# Designing a minibinder for a bacterial DUF4258 domain-containing protein

Target sequence: MQLKTVMLKIQIDIHASERAAERGVSIEEIEDVIHTGHPVPAKQGRSAKSKVFDFNRERNGKFYKHKCVEVYYLIENNIIITVTVYAFYGTWEHQNEHSI

Starting binder: QNGYLPAVVIDMKTEKGDNVQVYHELKSGRFLASEETAKKLSKKDRKKIKKAYKKYIKKNPELLKNMDGEFGEDDFKFYQ

Backbone model:
Amino acid sequence: MQLKTVMLKIQIDIHASERAAERGVSIEEIEDVIHTGHPVPAKQGRSAKSKVFDFNRERNGKFYKHKCVEVYYLIENNIIITVTVYAFYGTWEHQNEHSI
Amino acid sequence: QNGYLPAVVIDMKTEKGDNVQVYHELKSGRFLASEETAKKLSKKDRKKIKKAYKKYIKKNPELLKNMDGEFGEDDFKFYQ
Repeated sequence: MQLKTVMLKIQIDIHASERAAERGVSIEEIEDVIHTGHPVPAKQGRSAKSKVFDFNRERNGKFYKHKCVEVYYLIENNIIITVTVYAFYGTWEHQNEHSI
Repeated sequence: QNGYLPAVVIDMKTEKGDNVQVYHELKSGRFLASEETAKKLSKKDRKKIKKAYKKYIKKNPELLKNMDGEFGEDDFKFYQ
């Protein structure tokens, strides 16, 4: 049994990056979720983390207090591969615990 | 947060003889493996990993600075 410390590179491919941008999620937010997000059960054999961000502005003509970002990823060959990013806009205390 | 995440990689041969990699994500304090790898790990393999990891951290206490929580009693949680 061999143990060593490594730095896992976070890879966000162009497809995942484009989908995240469409949903109002920056690359920095994806990395922040992977670093400090709360682990959540993943679907379809993936790893996932979630983090609620302050938002406090309008999107599509409606005001939202919070943005909840979910990041789904794999680890393969010492690389974290970001697969899917979701964003949910709302007030976290009122909307989120039973519908995700 | 520069696009890298510190971890401990654990290369081992399972009780059944499979060569596998298991990761410890230092910041969250969790062990990670693919679902395929998790299926190959016996209870004895999992205990062996936890024991080896605890020994490794004792030899490398500087790694504790990479953790957000308490050192090292997390269950294996395999993200699917």

All structures and binding outcomes here are computed predictions, with no experiment behind them.

## Step 1: Q1N, A7R, A52R, Y79A

These replacements were predicted to leave the binder far less able to bind, and the starting design remained the parent. No reliable complex emerged. Binder A7, in the first strand, had lain against target L8, and helical A52 against target L3, so arginine may have suited these nonpolar sites poorly. Y79A also removed a ring that had met target R46.

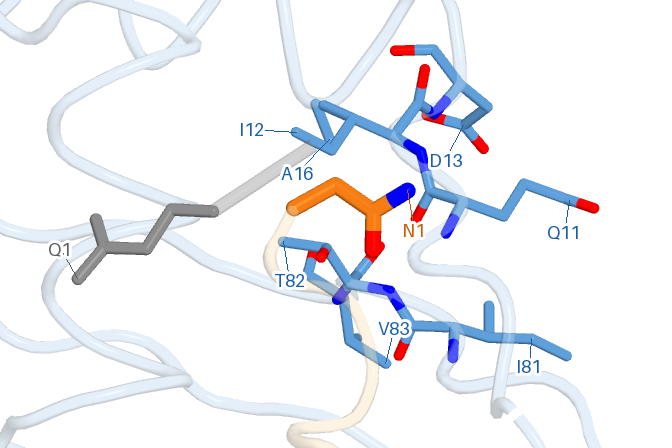
Q1N laid onto the parent's pose near target I12, D13 and I81, with the old side chain gray, the new one orange and target residues blue. These views use one predicted model apiece and draw its polar contacts as dashes; a bond that most other predictions lack is treated as absent in the text.

## Step 2: Q1M, V9S, E25Q, I49Y

With these replacements, the binder was expected to bind about equally well, and the parent stayed. Binder S9 kept valine's backbone hydrogen bond to target K4. Binder Q25 traded the salt bridge with target K49 for hydrogen bonds to K49 and the H35 backbone, suggesting that a neutral polar group could serve here.

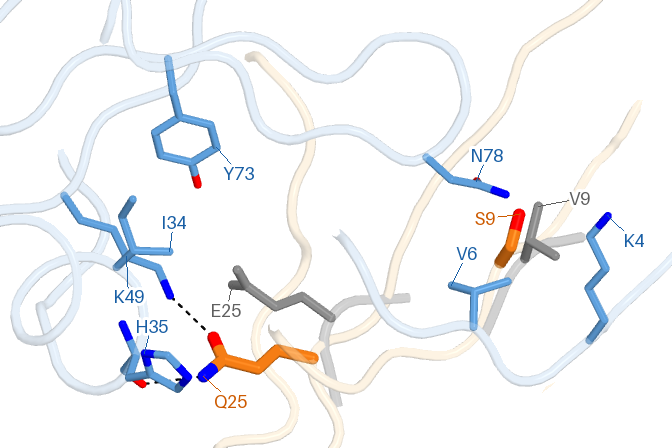
V9S and E25Q with target K4, V6, H35 and K49.

## Step 3: V9I, R30I, L32I

This set was likely neutral for binding, and was not kept. Binder I9 still paired with the backbone of target K4. In the third strand, binder I30 met target P39 as arginine had, while binder I32 retained target I75 and added Y73. The nonpolar contacts were largely preserved.

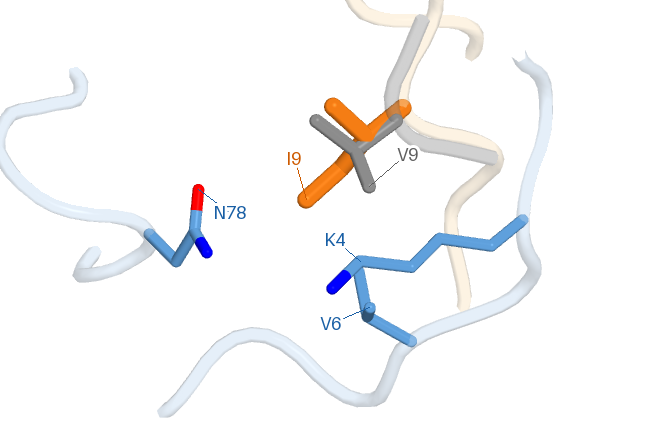
V9I with target K4, V6 and N78.

## Step 4: P6A, V8F, V9I, Y53V

Predicted affinity was lost, so the parent stood. Binder V8 had rested on target L3, whereas the larger F8 lay against T5. Binder Y56 also lost its contact with target K4 and its hydrogen bond to the T5 backbone. The ring may have crowded the meeting of the binder's strand and helix.

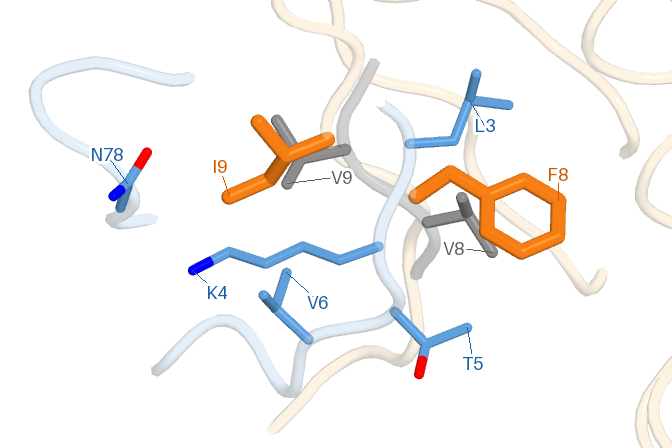
V9I and V8F with target L3, K4, T5 and V6.

## Step 5: L5W, Y23A, K48F, D68L

This variant was thought to bind far less well, and was discarded. It had no dependable placement on the target. Binder L5 had fitted against target H35 and I80, where tryptophan may have been too bulky. Y23A removed a ring that had touched target L8 and I75 and hydrogen-bonded to N78.

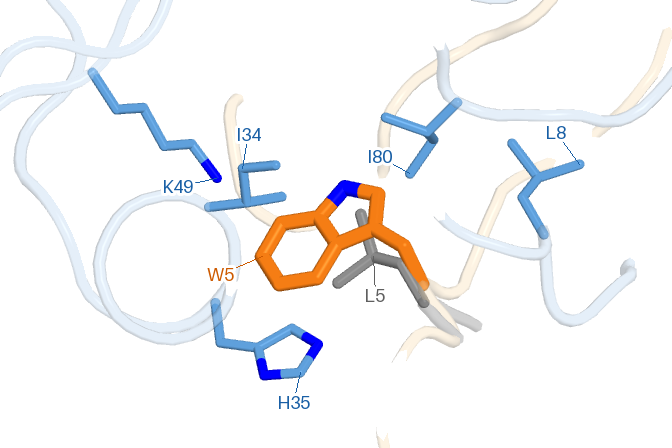
L5W with target L8, I34, H35 and I80.

## Step 6: G3A, Y4L, L5V

The modelled binder bound about as well with these replacements, and the parent remained. Binder A3 lost glycine's backbone bond to target I10 but touched E31. Binder L4 kept target M7 and K9 while losing L8, and binder V5 added target I10. Gains and losses may have balanced.

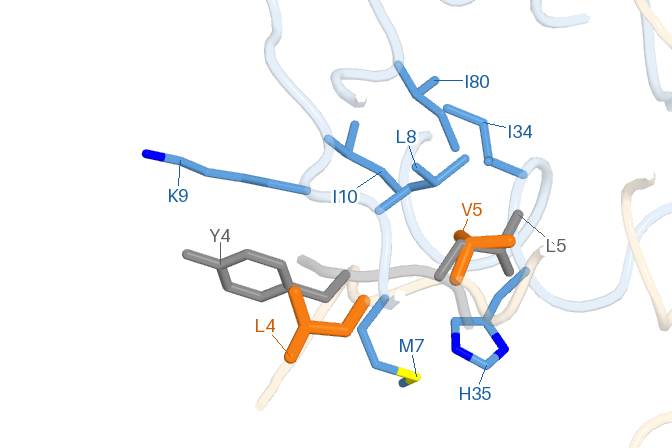
L5V and Y4L with target M7, K9, I10, H35 and I80.

## Step 7: Q1H, E25M, L63Y

Relative to the parent, this set was likely detrimental to binding, and was dropped. Methionine at binder position 25 could replace neither glutamate's salt bridge to target K49 nor the hydrogen bonds glutamine had made. Binder Y63 also lost leucine's contact with target T5. Either loss could have contributed.

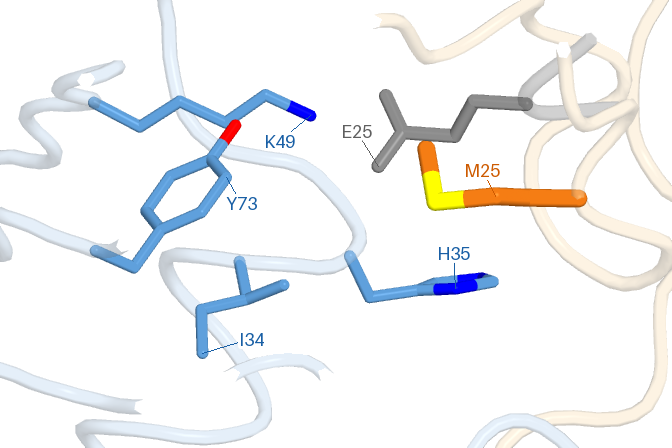
E25M with target I34, H35, K49 and Y73.

## Step 8: L5R, A7F, K48R

Predicted affinity was gained, and this variant became the parent. Binder F7 kept alanine's backbone bond to target V6 and reached beyond L8 to I75 and I80, plausibly covering a hydrophobic patch that a methyl group could not. Binder R5 added contact with target I10 and a hydrogen bond to H35, while binder R48 settled against target M1. The gain could not be assigned to any one replacement.

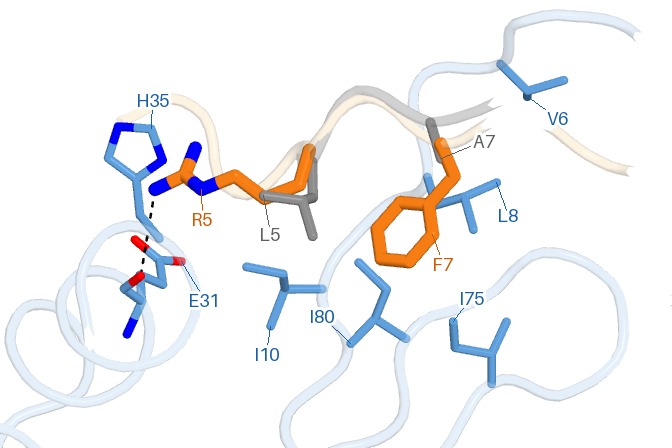
L5R and A7F with target L8, I10, H35, I75 and I80.

## Step 9: R5I, V9D, Y79T, Q80Y

These replacements were thought to weaken binding, and the step 8 parent stayed. Binder I5 gave up the hydrogen bond to target H35 but gained I34. Binder D9 retained its contacts, though it put a charge beside the nonpolar target V6. At the binder's tail, T79 lost tyrosine's contacts with target G45 and R46, and Y80 lost backbone bonds to target Q44 and G45.

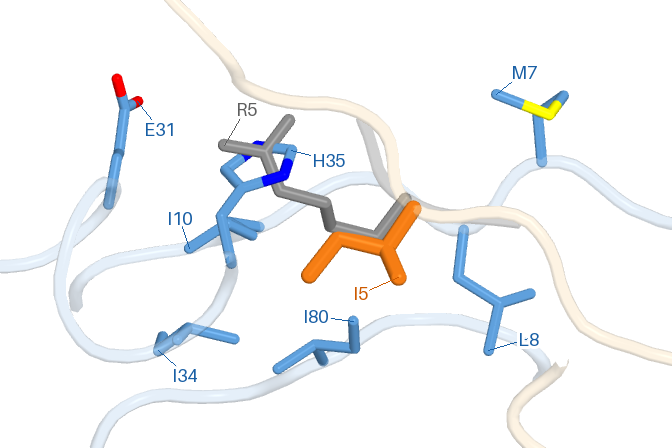
R5I with target I10, I34, H35 and I80.

## Step 10: Y4L, R5I, K27G, F78I

With this set, the binder was predicted to bind better, and it became the new parent. Binder I5 again met target I10, I34, H35 and I80, a mostly nonpolar site suited to a branched hydrocarbon. Its success here suggested that the other replacements had caused the setback in step 9. Binder L4 kept target M7 and K9, G27 gave up target H35 and T36, and position 78 made no lasting contact before or after. The contacts did not fully explain the gain.

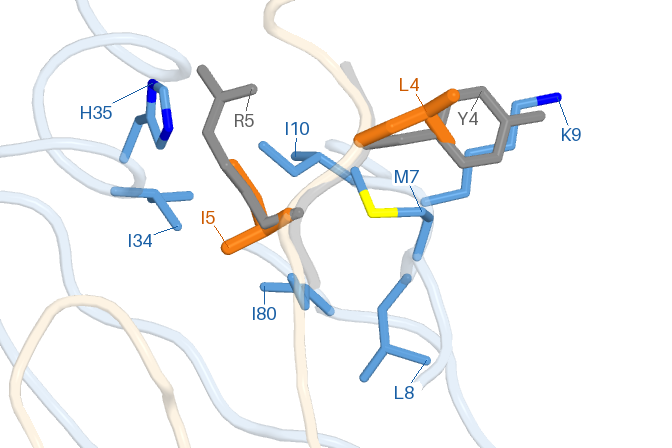
R5I and Y4L with target M7, K9, I10, I34, H35 and I80.

## Step 11: F7R, R30Y, I49V, L63A

This combination was likely very detrimental to binding, and the step 10 parent held. Binder R7 kept its backbone bond but lost target I75 and I80, and binder Y23 lost target L8 and I75. A charge at this hydrophobic patch may have disturbed both residues. Binder Y30 also exchanged arginine's hydrogen bond to target Y73 for one to H38.

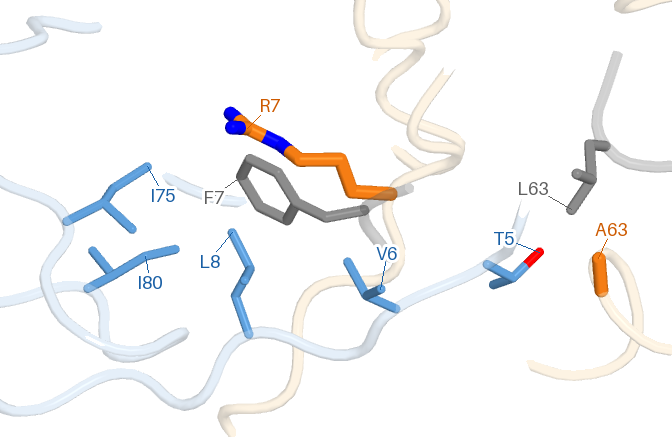
F7R and L63A with target T5, V6, L8, I75 and I80.

## Step 12: P6R, E25D, Y53F, L63M

Much predicted affinity was lost, and the variant was set aside. The shorter binder D25 held the salt bridge to target K49 but lost the hydrogen bond to Y73. Binder R6 kept target M7 and added T5, although removing proline may have loosened the first strand. These small contact changes hardly accounted for so large a drop.

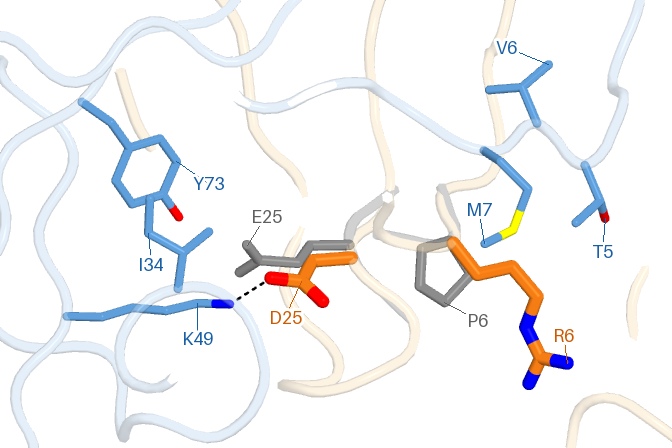
E25D and P6R with target T5, M7, K49 and Y73.

## Step 13: I5L, L32I, L64K, N66F

This variant was thought to be less able to bind, so the parent was retained. Binder L5 and I32 touched the same target residues as their predecessors, and positions 64 and 66, in the third helix, had no stable target contact either way. The contacts left the decline unexplained.

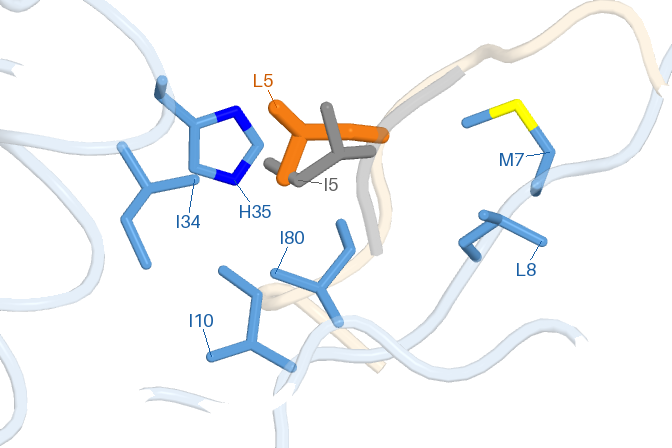
I5L with target I10, I34, H35 and I80.

## Step 14: N2A, L4G, F7L, Y23W

With these replacements, the binder was expected to bind far worse, and none was kept. Binder L7 no longer reached target I75 or I80. Binder W23 retained target I75 but lost L8 and the hydrogen bonds to N78. Binder G4 only grazed the target, A2 lost target E31, and G3 lost its backbone bond to target I10, suggesting a frayed strand end.

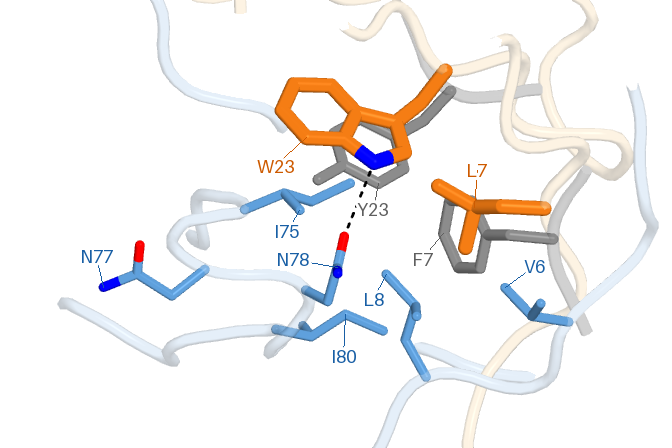
F7L and Y23W with target L8, I75, N78 and I80.

## Step 15: F7L, R30K, Q80F

This set was likely to harm binding greatly, and the parent was unchanged. Binder L7 again fell short of target I75 and I80, suggesting that hydrophobicity without phenylalanine's reach was not enough. Binder K30 also lost the hydrogen bond to target Y73, so F7L was not the only suspect.

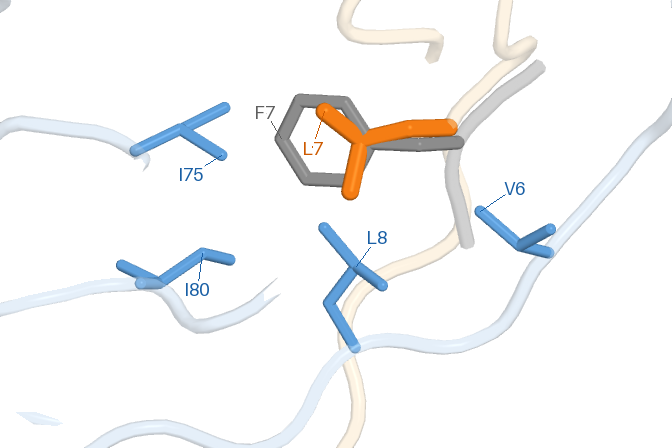
F7L with target V6, L8, I75 and I80.

## Step 16: F7K, I10E, M12F, R48Y

Predicted affinity fell sharply, and the replacements were rejected. No trustworthy binding arrangement was found. Binder F7 had covered target L8, I75 and I80, and binder I10 had rested on target M1 and L3. Charging both nonpolar sites was a plausible cause.

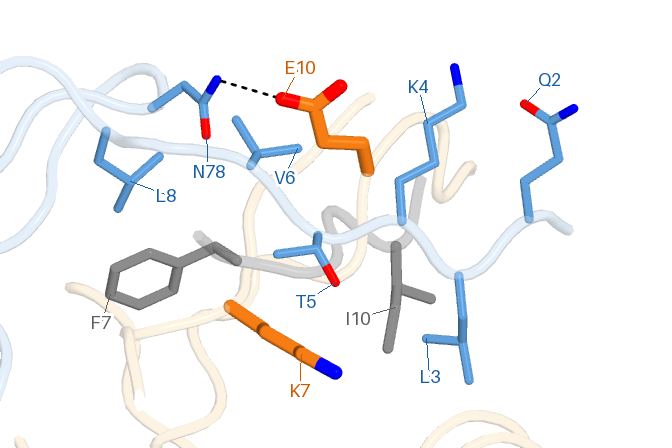
F7K and I10E with target L3, V6 and L8.

## The best design

The step 10 design was best overall, and was predicted to bind far better than the start. It carried Y4L, L5I, A7F, K27G, K48R and F78I.

Final binder: QNGLIPFVVIDMKTEKGDNVQVYHELGSGRFLASEETAKKLSKKDRKRIKKAYKKYIKKNPELLKNMDGEFGEDDFKIYQ

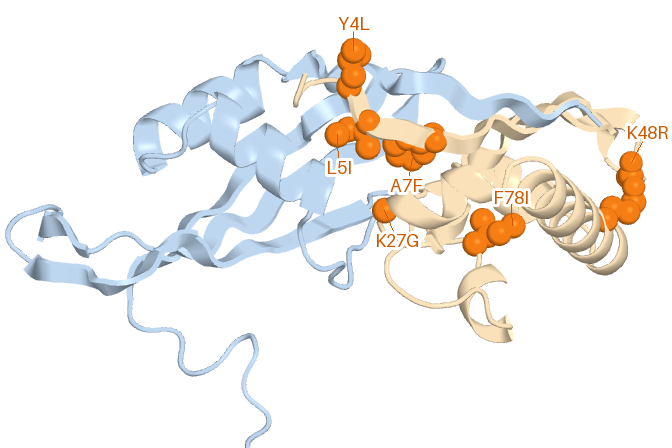
The final complex, with the target pale blue, the binder pale orange and side chains that differ from the start as orange spheres.

## What the target wants

The predictions favored a binder strand paired with the target's N-terminal strand, with backbone bonds from binder positions 3, 5, 7, 9 and 11 to target I10, L8, V6, K4 and Q2, respectively. They favored phenylalanine at binder position 7 over target L8, I75 and I80, and isoleucine at 5, although that position tolerated several side chains. Nonpolar binder residues at 8, 10 and 12 covered target L3 and M1.

Around that strand, the favored binder had Y23 bonding to target N78, Y56 to target T5, E25 to target K49 and Y73, and R30 to target Y73.

The predictions disfavored sets containing a charge at binder position 7 or 10, leucine in place of F7, a large ring at 5 or 8, methionine or aspartate at 25, or any tested replacement of Y23. Since replacements always came in groups, these preferences remain inferences.